Designing an antibody against a GIY-YIG nuclease family protein

The target is a GIY-YIG nuclease family protein from the Bacteroidota/Chlorobiota group, possibly a single domain of it: MNFVYVLKSQQDGKRYIGLTNNLEKRLRQHNSGKVKSTKNRRPFSLVYYEEFEDRSEAAQREKFFKTGKGREFLNNKLMVL

The starting antibody Fv, with each chain numbered sequentially, is: VH: EVQLLESGGDLIQPGGSLRLSCAASGVTISVSQMSWVRQAPGKGLEWVSIIELLGEIYYADSVKGRFTISRDNSKNTLYLQMHSLRAEDTAVYYCARFSRNSGLAVWGKGTTVTVSS VL: DIVMTQSPSFLSASVGDRVTITCRASQGILDFLAWYQQKPGKAPKLLIQAIDILKSGVPSRFSGSGSGTEFTLTISSLQPEDFATYYCQQYINNSFTFGQGTKVEIK

All structures and binding effects here are computed estimates, and only experiments could confirm them.

The first candidate combines heavy-chain L53A with light-chain D31E. Swapping these in is predicted to leave the antibody about as good a binder as the starting design, our initial baseline. In CDR-H2, leucine 53 rests against the target's F3, L23 and Y49, whereas alanine keeps only Y49, adding a hydrogen bond through its backbone. The longer glutamate in CDR-L1 reaches the target's R61 for a salt bridge, but heavy-chain N101 loses its contacts. The gains and losses may cancel, and the baseline stays.

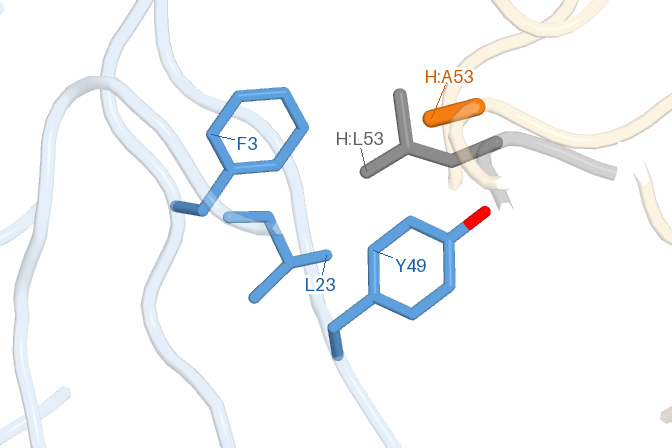
Heavy-chain L53A beside target F3, L23 and Y49, with the old side chain in gray, the new one in orange and target residues in blue. In every panel, a dashed line is a polar contact in that particular model; the description keeps to bonds found in a majority of the models.

Next come heavy-chain E52Y and light-chain F32W. In terms of predicted binding, they are a step backward. In the baseline, E52 hydrogen-bonds to the target's Y49, and F32 lies against its Y48, F73 and K77. Both replacements are bulkier and could crowd these sites, but the candidate has no reliable modelled pose in which to check.

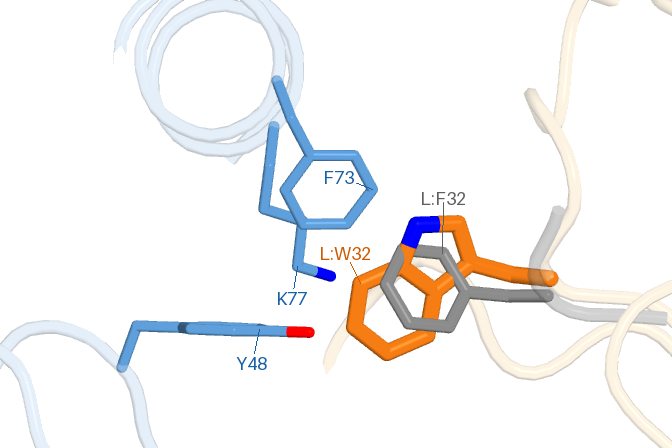
Light-chain F32W overlaid on the earlier design's pose, with target Y48, F73 and K77.

Heavy-chain R100N is then paired with light-chain I92W. As far as binding goes, the pair is expected to be beneficial. Arginine 100, in CDR-H3, puts a positive charge near the target's K77; asparagine removes it while still touching Y48. In CDR-L3, tryptophan keeps the isoleucine's contacts with target K77 and V80, including a backbone hydrogen bond to K77, and extends to N76. Less repulsion and broader packing could both contribute. This candidate becomes the baseline.

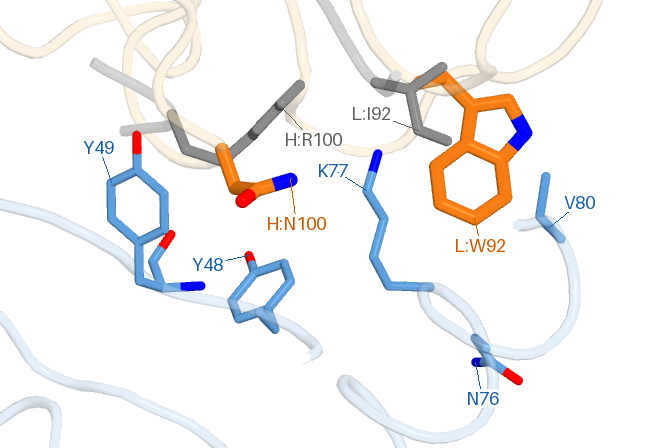
Light-chain I92W and heavy-chain R100N with target Y48, Y49, N76, K77 and V80.

The next mutations are heavy-chain N101I and light-chain N94V. According to the prediction, they make the antibody much worse at holding the target. N101 sits against the target's E50 and hydrogen-bonds to the backbone of E51, while N94 only grazes L81. Isoleucine has no polar side-chain group to offer that backbone, a plausible cost, though no convincing pose emerges to confirm it.

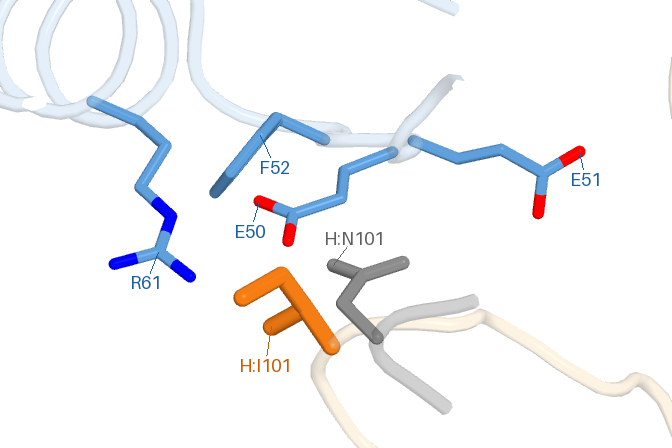
Heavy-chain N101I with target E50, E51, F52 and R61.

With heavy-chain L54F and light-chain F32Y, the modelled complex weakens. L54 only brushes target residues S45 to V47 in this baseline, and F32 leans on the helix carrying F73 and K77. One mutation adds a ring and the other a hydroxyl that may be awkward to bury. The binding geometry becomes uncertain, so neither can be singled out.

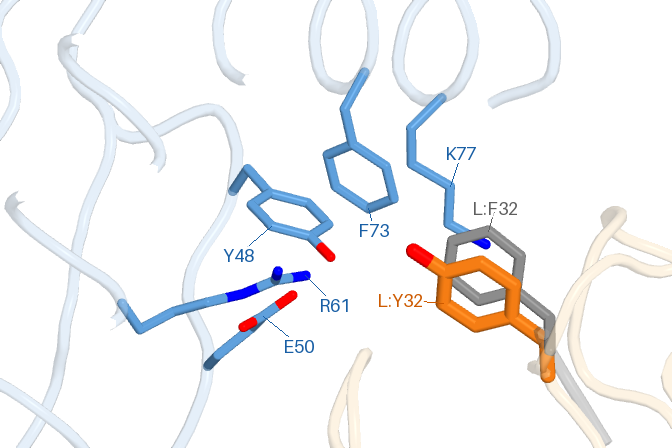
Light-chain F32Y with target Y48, E50, R61, F73 and K77.

Swapping in heavy-chain S99Y and light-chain Y91F is predicted to leave a weaker binder. The small S99 sits against the target's E51, where a tyrosine may not fit. Y91 bonds to target K77 through its backbone, which phenylalanine could also do in principle. With no dependable pose, the cause stays open.

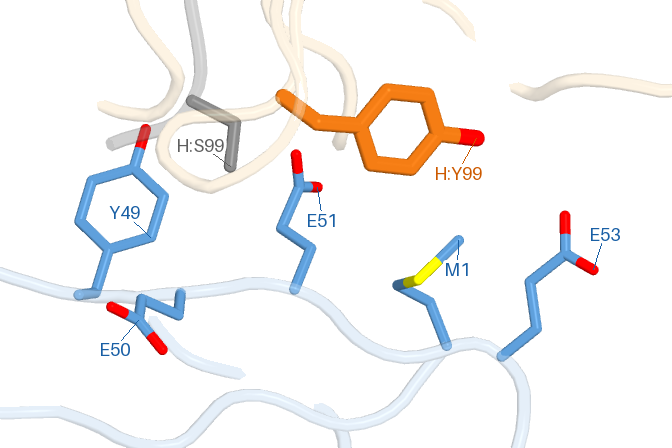
Heavy-chain S99Y with target M1, Y49, E50, E51 and E53.

Heavy-chain V31I and light-chain Y91A follow. For predicted binding, they are a long step back from the baseline. V31, in CDR-H1, touches the target's helical L23 and E24, and isoleucine enlarges it only a little. Removing the ring at position 91 is more drastic and might cost CDR-L3 some support, although the model cannot place this candidate with confidence.

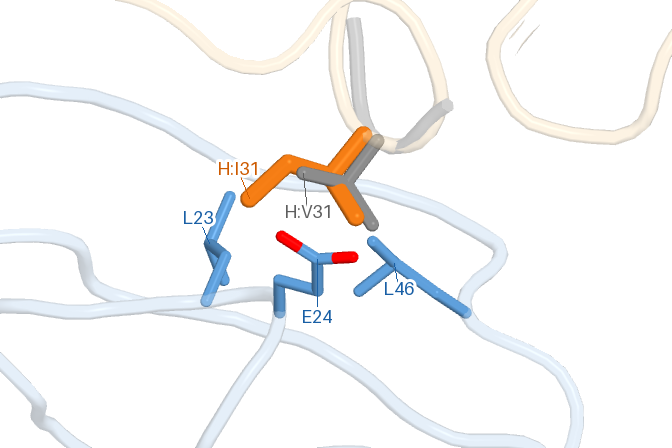
Heavy-chain V31I overlaid on the earlier design's pose, with target L23, E24 and L46.

Another candidate carries heavy-chain L53V and R97H, a combination computed to be highly detrimental to binding. L53 lies along the target strand from L46 to Y49, while R97 hydrogen-bonds to Y49 and forms a salt bridge with E51. Both replacements are shorter, and histidine is mostly uncharged at neutral pH. Losing the salt bridge is a reasonable suspicion, but there is no trustworthy pose to inspect.

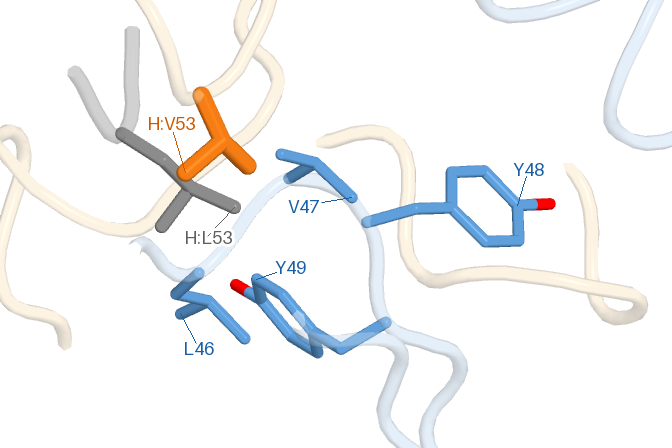
Heavy-chain L53V with target L46, V47, Y48 and Y49.

Then come heavy-chain S30P and light-chain S56I, which the prediction says make the antibody worse at holding the target. S30 hardly reaches the target's E24, but proline would constrain the CDR-H1 backbone. S56, in CDR-L2, hydrogen-bonds to the target's E53, which an isoleucine side chain cannot do. Either could matter, and the new pose is unresolved.

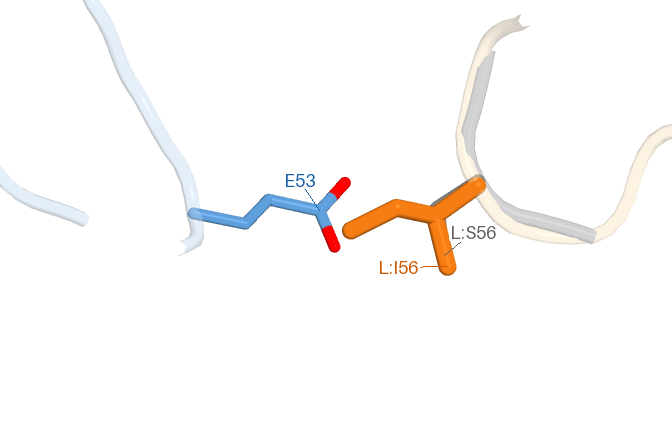
Light-chain S56I overlaid on the earlier design's pose, with target E53.

With light-chain L30N, N93S and N94R, the modelled complex strengthens greatly. Leucine 30 has no stable contact in the baseline, whereas asparagine meets the target's F73. S93 makes only glancing contact, much like the residue it replaces. Position 94 goes from skimming the target's terminal L81 to packing against it, with a backbone-to-backbone hydrogen bond to V80.

The pose shifts too: heavy-chain L54 settles onto target E24 and L46, heavy-chain Q33 bonds to Y49, and heavy-chain V31 lets go of L23 and E24. A better hold on the target's C-terminus may explain the gain, though the credit belongs to the set. All three mutations enter the baseline.

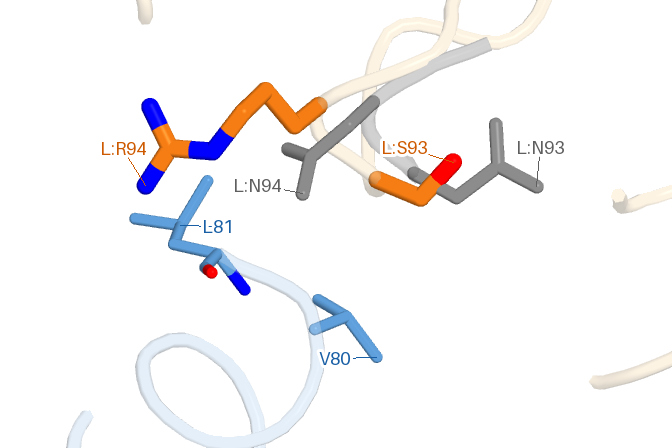
Light-chain N94R and N93S with target V80 and L81.

Swapping in heavy-chain N100V and light-chain Y91R is expected to leave a much weaker binder. N100 now touches the target's Y48 and hydrogen-bonds to the backbone of Y49, a role that valine's nonpolar side chain suits poorly. Arginine at 91 could also bring positive charge near target K77. Both ideas are tentative, since no clear pose is found.

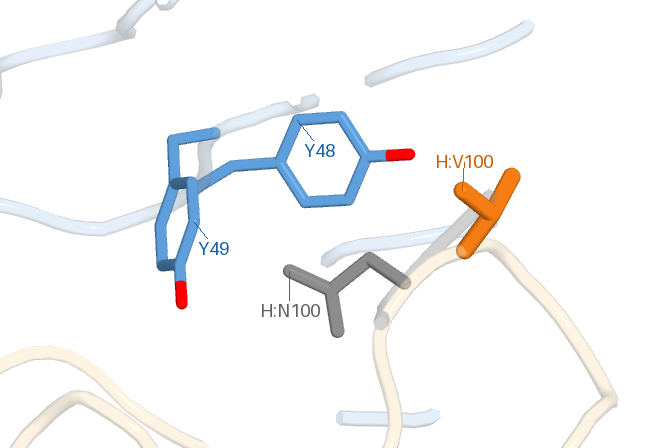
Heavy-chain N100V with target Y48 and Y49.

Light-chain D31E, D52S and Y91N come next, and in predicted binding they fall far behind the baseline. Positions 31 and 52 have no lasting target contact before or after, and N91 preserves the backbone bond to target K77. Yet the pose moves: heavy-chain T28 and V31 meet the target's E24, while heavy-chain L54 loses E24 and L46, and Q33 loses its bond to Y49. The local contacts don't explain this, though the tyrosine may help position the loops.

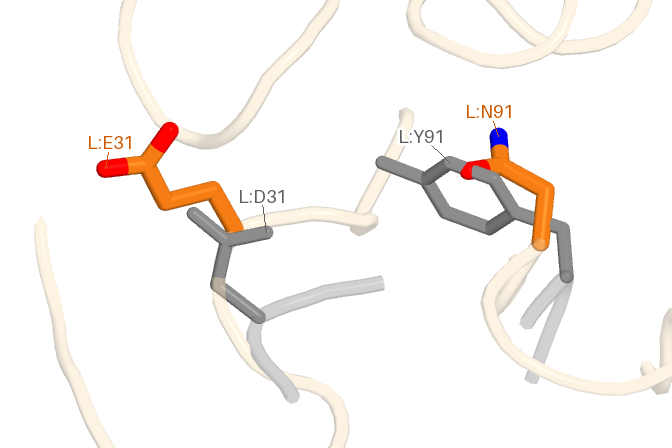
Light-chain Y91N and D31E, with no target residue close enough to be drawn.

Heavy-chain L53F joins light-chain F32R and Y91P in a set predicted to be very damaging to binding. Phenylalanine adds bulk where L53 meets the target's F3 and Y49. Arginine replaces a ring that rests on target F73 and K77, risking repulsion from the lysine, and proline constrains a backbone that bonds to K77. Without a credible pose, these effects cannot be separated.

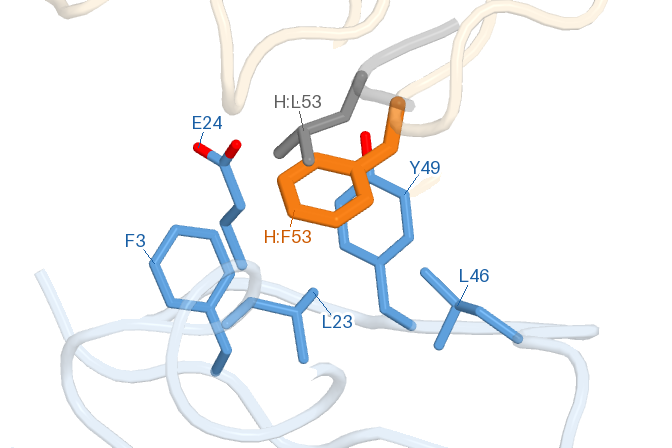
Heavy-chain L53F with target F3, L23, E24, L46 and Y49.

The following candidate has heavy-chain L53I and A105I. According to the prediction, it is better at holding the target. I53 touches the target's F3 and Y49 just as leucine does, and position 105, in CDR-H3, makes no persistent target contact with either side chain. The contacts therefore leave the gain unexplained, though a snugger fit at 53 or firmer loop support at 105 is possible. Both mutations are carried forward.

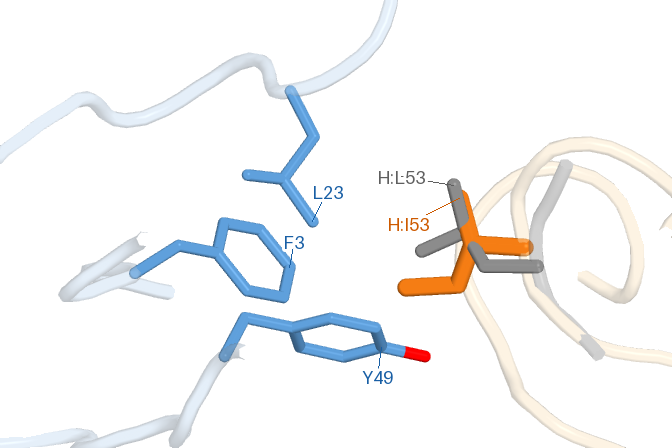
Heavy-chain L53I with target F3, L23 and Y49.

With heavy-chain I53V and N100R, the computed complex weakens. The smaller valine gives up the target's F3, touching L23 and Y49 and bonding to Y49 through its backbone. Arginine keeps the asparagine's contacts with target Y48 and Y49, but restores a positive charge in the region of K77. Elsewhere, heavy-chain N101 comes away from target E50 and light-chain N30 from F73. New hydrogen bonds from heavy-chain E52 and light-chain R94 apparently do not compensate.

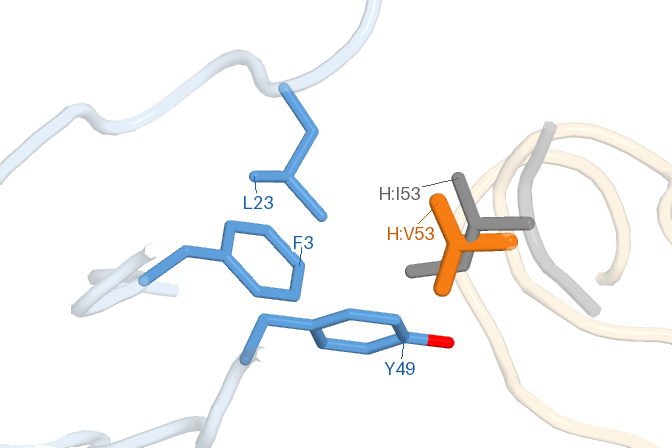
Heavy-chain I53V with target F3, L23 and Y49.

Swapping in heavy-chain N100M, N101K and I105H is predicted to leave a weaker binder than the baseline. Methionine spreads across the target's Y48, E50 and K77 but loses the bond to the Y49 backbone. Lysine trades E50 and the E51 backbone for a salt bridge with E57, while H105 stays out of steady contact. Hydrogen bonds from heavy-chain Q33 and light-chain Y91 also disappear. This suggests that bonding to the target strand is worth more than the added packing and charge pair.

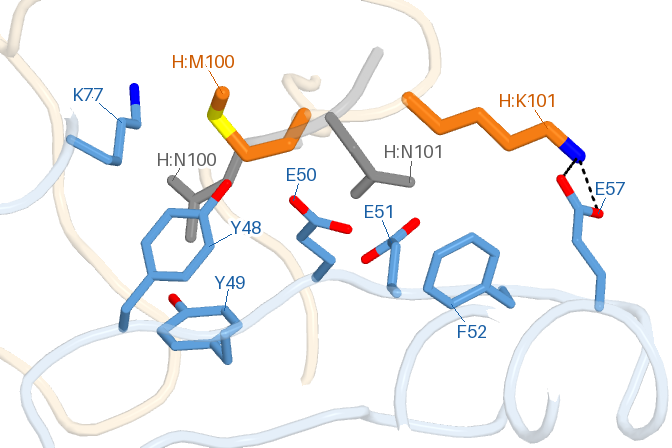
Heavy-chain N100M and N101K with target Y48, Y49, E50, E51, F52, E57 and K77.

Heavy-chain L54F, R97T and S99R together are a large step backward in predicted binding. F54 keeps the leucine's contacts with target E24 and L46 and adds L23, but the antibody adopts a different pose. Threonine loses the salt bridge from 97 to the target's E51, and R99 loses the serine's contact with that same glutamate. An arginine two positions along apparently cannot substitute for R97.

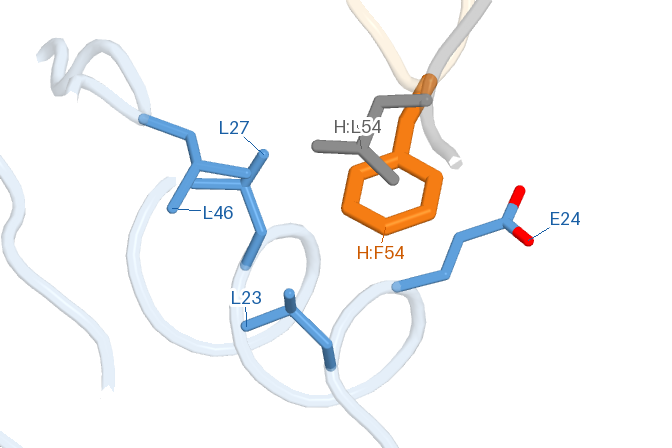
Heavy-chain L54F with target L23, E24, L27 and L46.

Heavy-chain L54V and S99A make up the next candidate, and their expected effect on binding is roughly neutral. Valine still touches the target's E24 and L46, alanine still touches E51, and heavy-chain E52 gains a hydrogen bond to Y49. Smaller side chains seem sufficient here, with no clear need for the serine's hydroxyl. The baseline is unchanged.

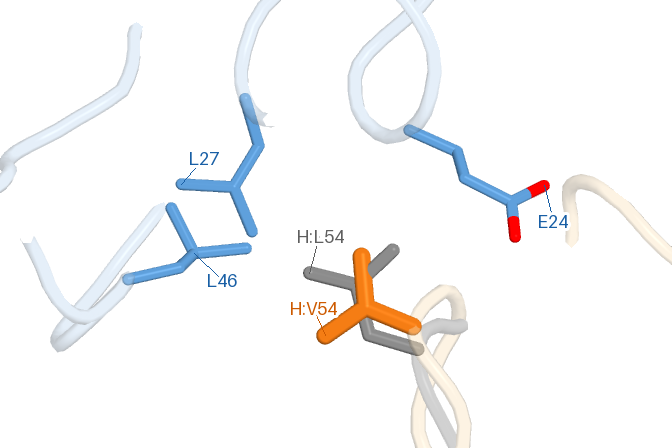
Heavy-chain L54V with target E24, L27 and L46.

The best design overall carries heavy-chain L53I, R100N and A105I, along with light-chain L30N, I92W, N93S and N94R. It has a confidently modelled interface and is predicted to bind far better than the starting antibody.

Its sequence is: VH: EVQLLESGGDLIQPGGSLRLSCAASGVTISVSQMSWVRQAPGKGLEWVSIIEILGEIYYADSVKGRFTISRDNSKNTLYLQMHSLRAEDTAVYYCARFSNNSGLIVWGKGTTVTVSS VL: DIVMTQSPSFLSASVGDRVTITCRASQGINDFLAWYQQKPGKAPKLLIQAIDILKSGVPSRFSGSGSGTEFTLTISSLQPEDFATYYCQQYWSRSFTFGQGTKVEIK

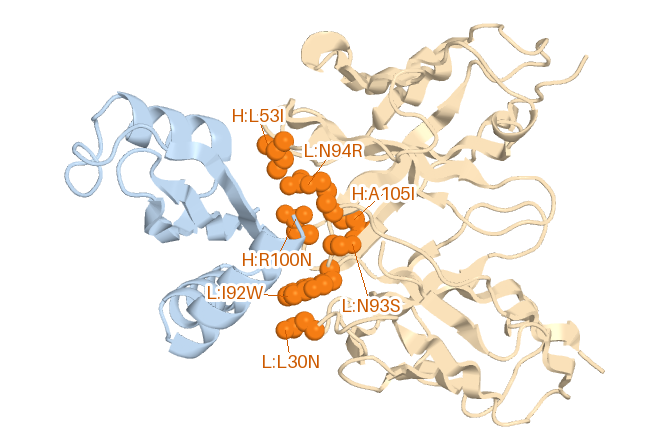
The final complex, with the target in pale blue, the antibody in pale orange and side chains that differ from the start as orange spheres.

So what does this target want? Since mutations always came in groups, preferences at single positions are inferences. Along the target strand from Y48 to E51, the predictions favor polar heavy-chain partners: Q33 for Y49, R97 for a salt bridge to E51, and asparagines at 100 and 101 for the backbone. Position 99 does best small, as serine or alanine. Beside them, aliphatic side chains suit heavy-chain 53 and 54, with isoleucine against target F3 and Y49, and leucine or valine against E24 and L46.

On the target's C-terminal helix and tail, the predictions favor light-chain F32 and W92 covering F73 and K77, with N30 and S93 alongside and R94 reaching V80 and L81. Light-chain Y91 is worth keeping, since every candidate replacing it is predicted to bind less well. The changes to avoid are extra positive charge near target K77, bulky residues at heavy-chain 54 or 99, and any that give up the salt bridge from R97 or the hydrogen bonds to the strand's backbone.